Biochemist: The target is McrB, a mitomycin resistance protein from Streptomyces lavendulae. Its site is a mostly helical, acid-rich surface with hydrophobic patches, and the binder is a nanobody.

Target sequence: MTSSDGSDLTTLVNVGRSVARYFERIGITEIAQLRDRDPVELYERMSAAFGQRLDPCLLDTVMSAVDQAEGLPARPWWHYTPERKRLLAGEGHDRAGGTAGEGTA

Starting nanobody: QVQLVETGGGLVQPGGSLRLSCTASGFYVYSFAINWVRQAPGKGLEWLSGIEKYGDETYYADSVKGRFTISRDNAKNTLYLQMNSLQPDDTAVYFCARSFLPGPLSEMKYWGQGTQVTVSS

Co-folded model of the target and the binder:
Amino acid sequence: MTSSDGSDLTTLVNVGRSVARYFERIGITEIAQLRDRDPVELYERMSAAFGQRLDPCLLDTVMSAVDQAEGLPARPWWHYTPERKRLLAGEGHDRAGGTAGEGTA
Amino acid sequence: QVQLVETGGGLVQPGGSLRLSCTASGFYVYSFAINWVRQAPGKGLEWLSGIEKYGDETYYADSVKGRFTISRDNAKNTLYLQMNSLQPDDTAVYFCARSFLPGPLSEMKYWGQGTQVTVSS
Repeated sequence: MTSSDGSDLTTLVNVGRSVARYFERIGITEIAQLRDRDPVELYERMSAAFGQRLDPCLLDTVMSAVDQAEGLPARPWWHYTPERKRLLAGEGHDRAGGTAGEGTA
Repeated sequence: QVQLVETGGGLVQPGGSLRLSCTASGFYVYSFAINWVRQAPGKGLEWLSGIEKYGDETYYADSVKGRFTISRDNAKNTLYLQMNSLQPDDTAVYFCARSFLPGPLSEMKYWGQGTQVTVSS
């Protein structure tokens, strides 16, 4: 059963082969495995698996993927970026001295 | 091992204020809708307030609108319910609960153990 709804991550909007490999590295290969998952935690596991902080835009894609797995429509990436930036600022990201503190890979 | 723990309950006089906290472990509060729900003695569950995942959009039941304020502190992985102008009818066990979307009780799969609030002179 390899229908577009049941297994292949690349059937999700904004999930291409590169993004699918990040999911695969942490053991996620099917859409059903994204349900009830915390996208921030998944992104952190991906970063840990690669030994470095990954591009923050990947988190936007992971947030969109989880939404789609839960039955919500995919939203454009700019929908998620402001929310992700608020999270990073709240987690003690650098706000001093006028430096934006946005995650750079 | 998703866990939610409510604190801050207690005895308060009518007209008083109280702030409840809901601290999460095993997930980021940012990533889900979190709700406050109460159960008065001998009554069913009553949804009070919720906050959306990824954003700051908040929702309130008419019975508490204007008196209660939900907020979230992502750095502490904690939600708050500021309760003002408390009345005896607000006496209940207060729970926080995680859902995908705020509001429907049937969507709340993870619950804390609750904290007792008693409004009495």

With each chain numbered sequentially, how do they meet?

Structural biologist: Every structure and binding effect here is a computed prediction, not a measurement. The nanobody's CDR1 loop lies along target D38, P39 and V40 and reaches L87. CDR2 faces target M63, D67, Y80 and E83, while CDR3 meets target D36, E70 and L72. Each design is compared with its parent, the best so far.

Biochemist: What happens with Y54E in CDR2 and F100L in CDR3?

Structural biologist: A large predicted loss. In the parent, binder Y54 rests against target P39, M63, Y80 and E83, and binder F100 against target E70 and L72. The new design has no reliable placement. A glutamate may be repelled by target E83, but the two changes cannot be separated.

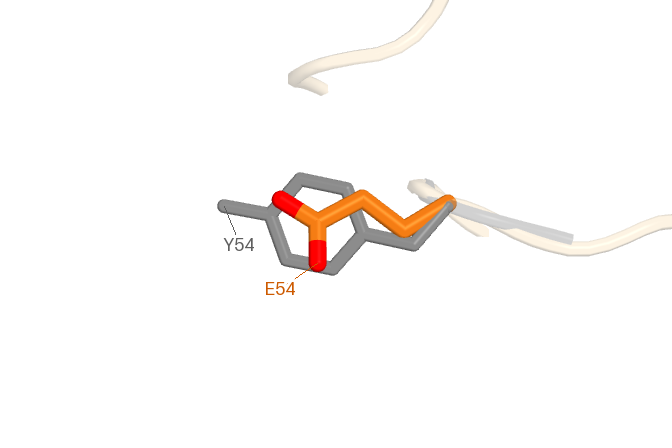
Y54E, with the old binder overlaid on the new pose, the old side chain gray and the new orange; target residues, otherwise blue, are too distant to draw. The close-ups each come from a single predicted structure, whose polar contacts are dashed; some don't hold up in repeat predictions, and the text doesn't count them.

Biochemist: And Y54R with R98K in CDR3?

Structural biologist: The modelled interaction gets much weaker. The pair removes the ring at binder position 54 and shortens the side chain that forms a salt bridge with target D36, leaving the pose uncertain. An extra positive charge seems not to be enough, even on an acidic surface.

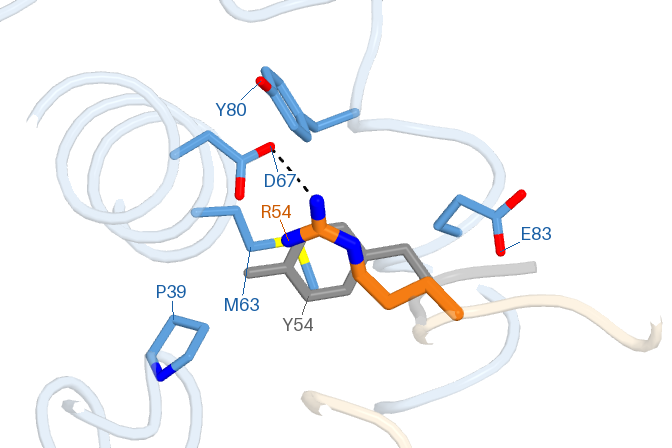
Y54R beside target P39, M63, D67, Y80 and E83.

Biochemist: What about Y28M and Y30W in CDR1?

Structural biologist: They are predicted to be strongly deleterious. Binder Y28 lies over target D38, V40 and E44 and hydrogen-bonds to E44, while binder Y30 fits among target V40, M63, E83 and L87. No dependable pose remains. Methionine lacks the hydroxyl and tryptophan may be too bulky, so either could be responsible.

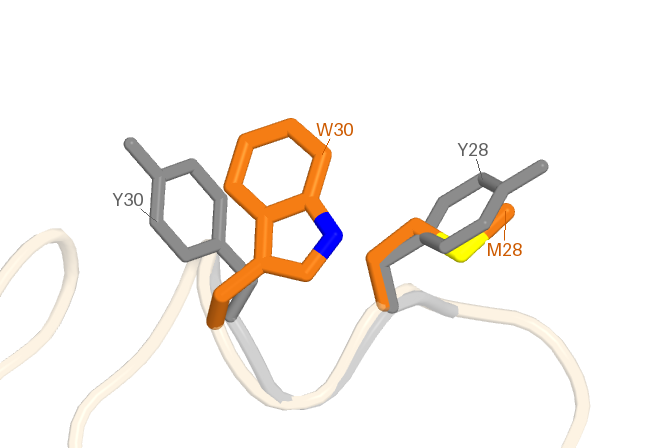
Y28M and Y30W, with the old binder overlaid on the new pose and no target residue near enough to draw.

Biochemist: How does Y30F fare alone?

Structural biologist: It is predicted to be beneficial and becomes the parent. The ring keeps its contacts with target V40, M63, E83 and L87, giving up hydrogen bonds to the backbone of target E83 and R84. Those bonds may not repay the cost of stripping water from a hydroxyl in such hydrophobic surroundings.

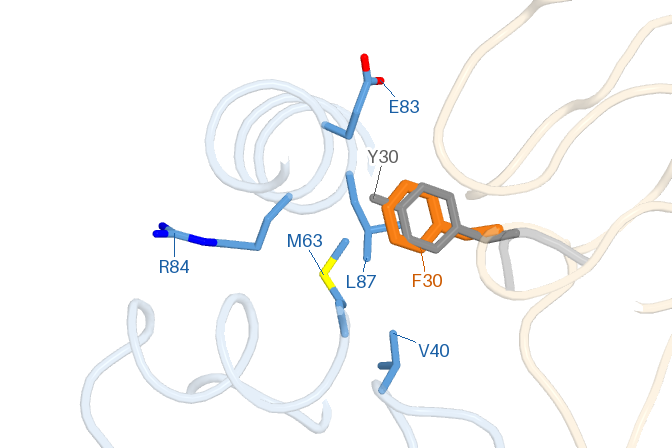
Y30F among target V40, M63, E83, R84 and L87.

Biochemist: Staying in CDR1, what do Y28I and S31F do?

Structural biologist: They are predicted to destabilize the complex severely. Binder Y28 and S31 hydrogen-bond to target E44 and D38, respectively, and neither new side chain can do so. The binder is no longer placed with confidence, perhaps because those carboxylates lose their partners or the phenylalanine crowds them.

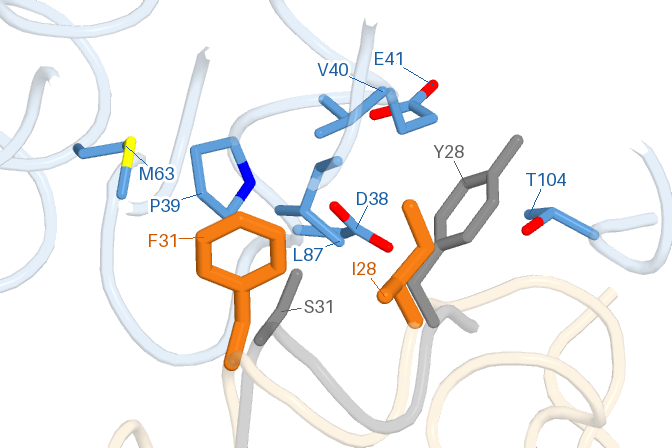
Y28I and S31F with target residues including D38, P39, V40 and E41.

Biochemist: And F30M?

Structural biologist: Far inferior by the score. The ring among target V40, M63, E83 and L87 is gone, and the pose becomes unreliable. Methionine is also hydrophobic, so I infer that this spot favors a flat, rigid shape.

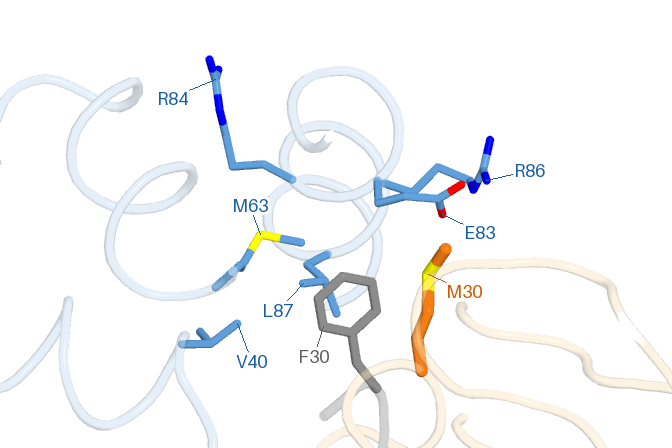
F30M with target V40, M63, E83, R84, R86 and L87.

Biochemist: What comes of F100L and S106A, both in CDR3?

Structural biologist: A predicted gain, and both are carried forward. Leucine keeps the contacts with target E70 and L72, and neighboring binder L101 now reaches L72 too. The smaller side chain may let the loop settle closer. Binder position 106 makes no steady contact before or after, though an indirect contribution is possible.

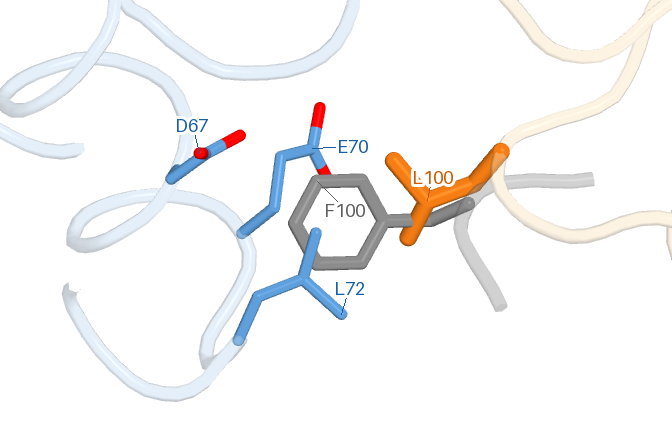
F100L beside target D67, E70 and L72.

Biochemist: What does Y54N do?

Structural biologist: It makes the modelled interaction much weaker. Asparagine only grazes target M63, Y80 and E83 and no longer reaches P39, probably being too small and polar to cover that patch. Binder D56 also ends up near target E83, bringing two negative charges together.

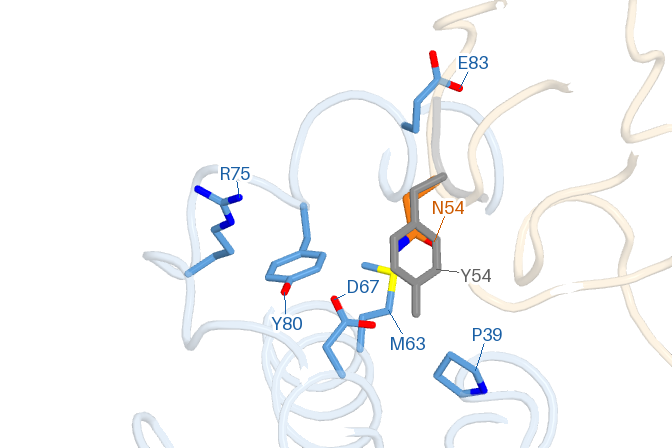
Y54N with target P39, M63, D67, R75, Y80 and E83.

Biochemist: And L100H?

Structural biologist: That is predicted to be deleterious. Histidine gains a hydrogen bond to target E70 but loses target L72. Binder R98 and Y110 also lose their salt bridge and hydrogen bond to target D36, so the new bond seems to come at the expense of the loop's wider fit.

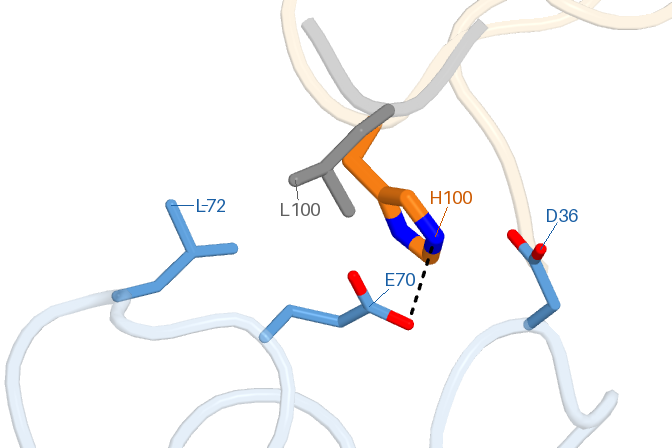
L100H with target D36, E70 and L72.

Biochemist: How about F30Y together with P104V in CDR3?

Structural biologist: The design is inferior by the score. The hydroxyl again bonds to the backbone of target E83 and R84, and binder Y28 picks up target H93, but binder L101 leaves target L72. Binder position 104 has no lasting contact either way. This fits the earlier preference for phenylalanine, although removing proline could also loosen CDR3.

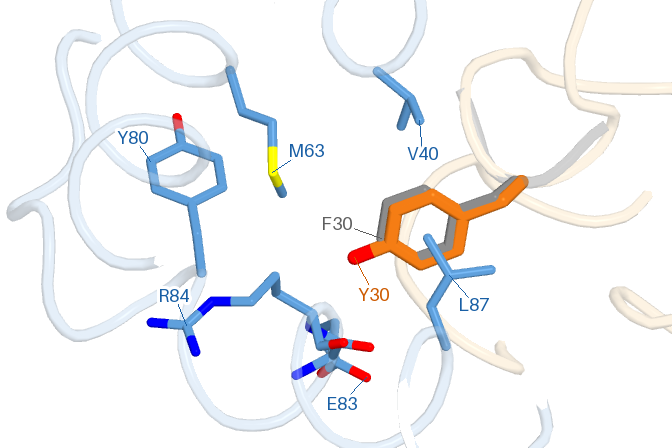
F30Y among target V40, M63, Y80, E83, R84 and L87.

Biochemist: What is the effect of K53Y in CDR2?

Structural biologist: It is predicted to destabilize the complex greatly. Binder K53 forms a salt bridge with target D67, which tyrosine cannot replace, and no trustworthy pose emerges. The charge pair probably helps position the loop, though the ring's bulk could also interfere.

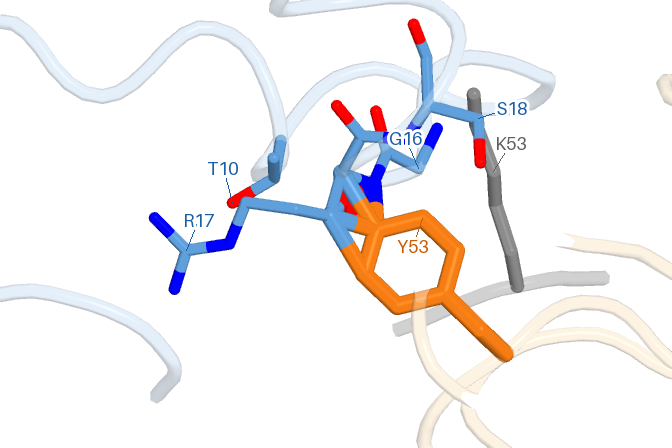
K53Y, with the old binder overlaid on the new pose, near target T10, G16, R17 and S18.

Biochemist: And G55T, in the same loop?

Structural biologist: A large predicted gain, making this the new parent. Glycine only brushes target E83, whereas threonine sits against it. The added side chain may fill a gap or restrain a flexible turn beside binder Y54.

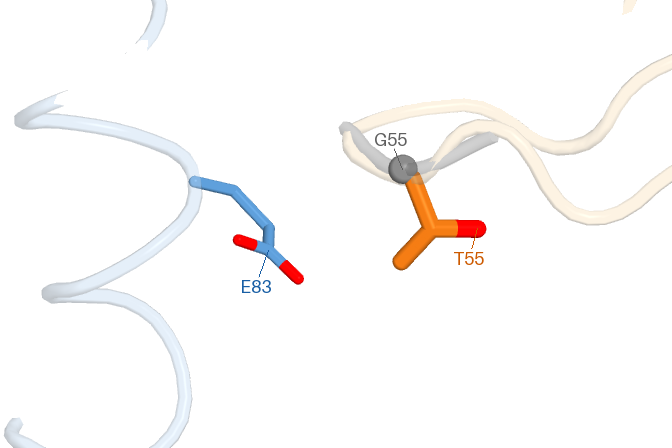
G55T, with the old binder overlaid on the new pose, beside target E83.

Biochemist: What happens when F30Y is paired with L101T in CDR3?

Structural biologist: The modelled interaction gets far weaker. Binder Y30 now bonds to the backbone of target Y80 and R84, while binder T101 scarcely reaches target L72, which leucine rested against. Binder Y54 and T55 lose target E83, and binder Y28 no longer lies against target D38. New contacts, including a salt bridge from binder E52 to target R75, apparently do not compensate. Either change could contribute.

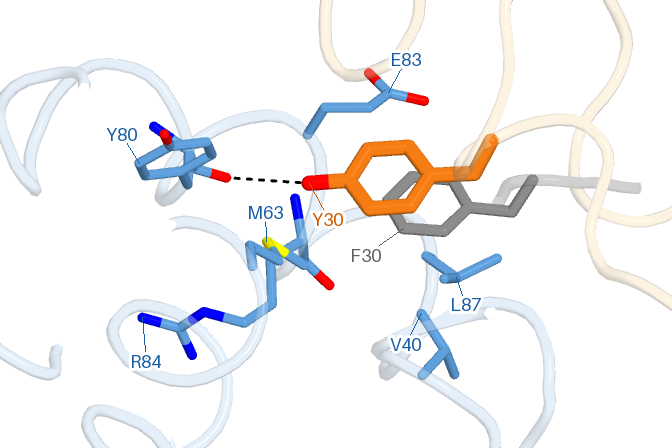
F30Y with target V40, M63, Y80, E83, R84 and L87.

Biochemist: And L101Y by itself?

Structural biologist: It is predicted to be highly deleterious. Tyrosine still meets target L72, but binder L100 loses that contact and the pose shifts, bringing binder D56 and T58 to target H93 and A100. The larger ring may not fit without displacing the nanobody.

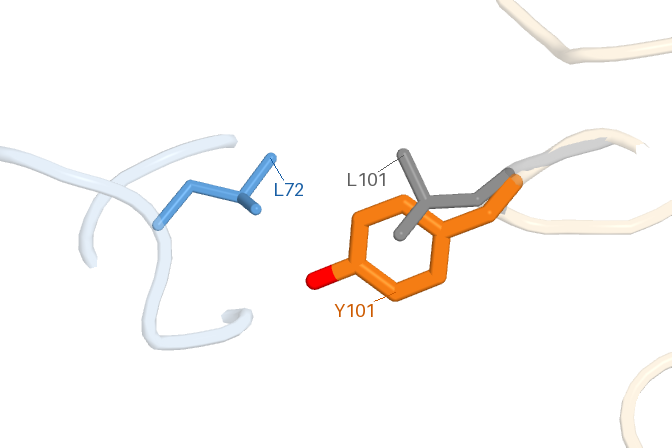
L101Y, with the old binder overlaid on the new pose, beside target L72.

Biochemist: How does Y54V compare with the parent?

Structural biologist: It is far inferior by the score. Valine keeps target E83 but loses P39, M63 and Y80, and binder T55 comes away from E83. Binder F27 and Y28 gain contacts with target E41, to little apparent effect. A small hydrophobic residue seems unable to span the tyrosine's patch.

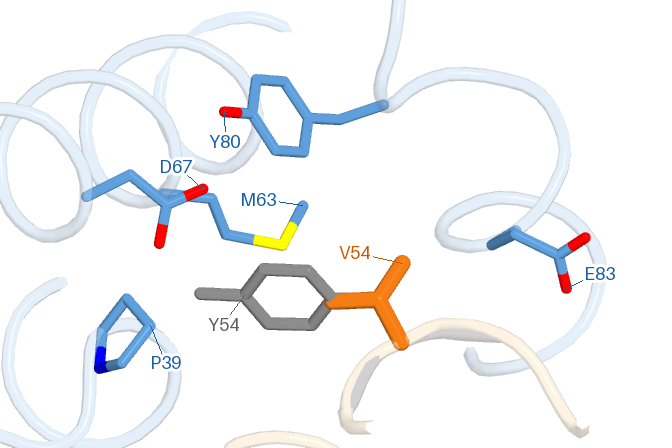
Y54V with target P39, M63, D67, Y80 and E83.

Biochemist: What about T55G with D56S in CDR2?

Structural biologist: The pair is predicted to be neutral, so the parent stays. Glycine again only skims target E83, binder position 56 has no steady contact either way, and binder L101 loses target L72. Meanwhile, binder framework residues R72 and D73 gain hydrogen bonds to target H93. Those bonds, or removing an acid near an acidic surface, may offset losing threonine.

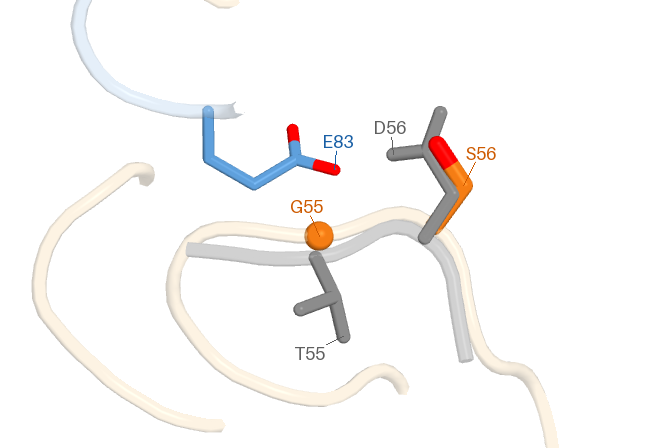
T55G and D56S beside target E83.

Biochemist: And F32D in CDR1 with Y54I?

Structural biologist: A large predicted loss. Binder F32 leans on target D38, where aspartate would put like charges together, and isoleucine lacks the broad ring of binder Y54. The new pose is too uncertain to show which matters more.

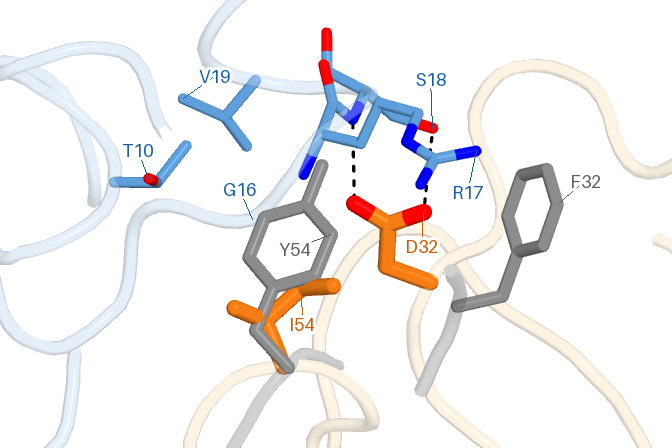
F32D and Y54I, with the old binder overlaid on the new pose, near target T10, G16, R17, S18 and V19.

Biochemist: What do F27Q in CDR1 and L100V do?

Structural biologist: Together they are predicted to destabilize the complex sharply. In the parent, binder F27 hardly meets target D38, and binder L100 lies against target E70 and L72. The design cannot be placed reliably, and those contacts do not explain so large an effect.

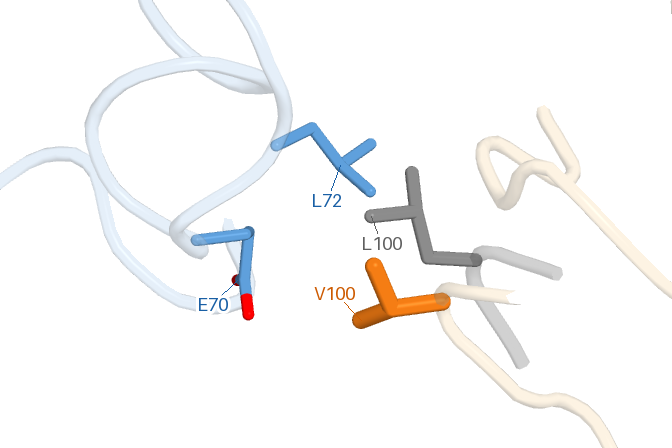
L100V, with the old binder overlaid on the new pose, near target E70 and L72.

Biochemist: And L100T?

Structural biologist: It is predicted to be neutral, and the parent is retained. Threonine keeps target E70 while losing target L72, suggesting that this position need not touch both.

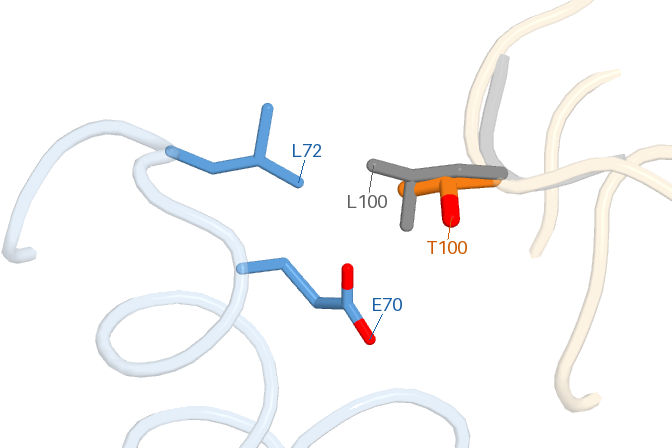
L100T beside target E70 and L72.

Biochemist: Which design is best overall?

Structural biologist: The one carrying Y30F, G55T, F100L and S106A. It is far superior to the start by the score, and its interface is confidently predicted.

Its sequence: QVQLVETGGGLVQPGGSLRLSCTASGFYVFSFAINWVRQAPGKGLEWLSGIEKYTDETYYADSVKGRFTISRDNAKNTLYLQMNSLQPDDTAVYFCARSLLPGPLAEMKYWGQGTQVTVSS

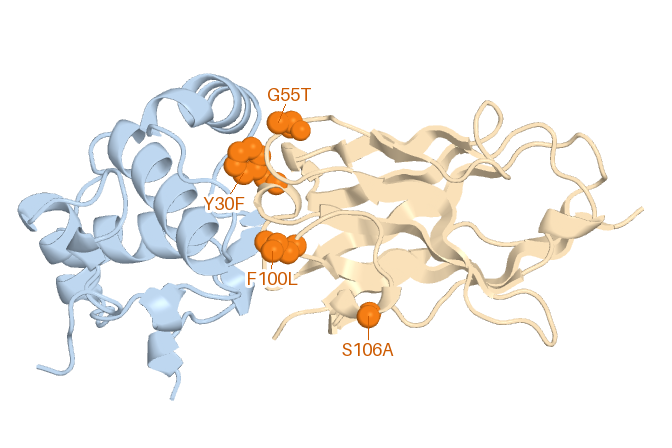
The whole final complex, with the target pale blue, the binder pale orange and the side chains that differ from the start as orange spheres.

Biochemist: So what does this target want from a binder?

Structural biologist: The predictions favor aromatic rings around target M63: phenylalanine at binder position 30 and tyrosine at 54. Beside them, they favor binder K53 paired with target D67, and binder T55 against target E83, although glycine does about as well when combined with D56S. Near target E70 and L72, they favor leucine or threonine at binder position 100 and leucine at 101.

The best model also supplies the target's acids with partners: binder Y28 for target E44, binder S31 for target D38, and binder R98 and Y110 for target D36. None of these is changed alone, so their individual weight is uncertain.

On the binder, the predictions disfavor methionine at 30, small side chains at 54, histidine at 100, and tyrosine at 53 or 101. An added hydrogen bond is no assurance of a predicted gain, particularly when existing packing or salt bridges are lost along with it.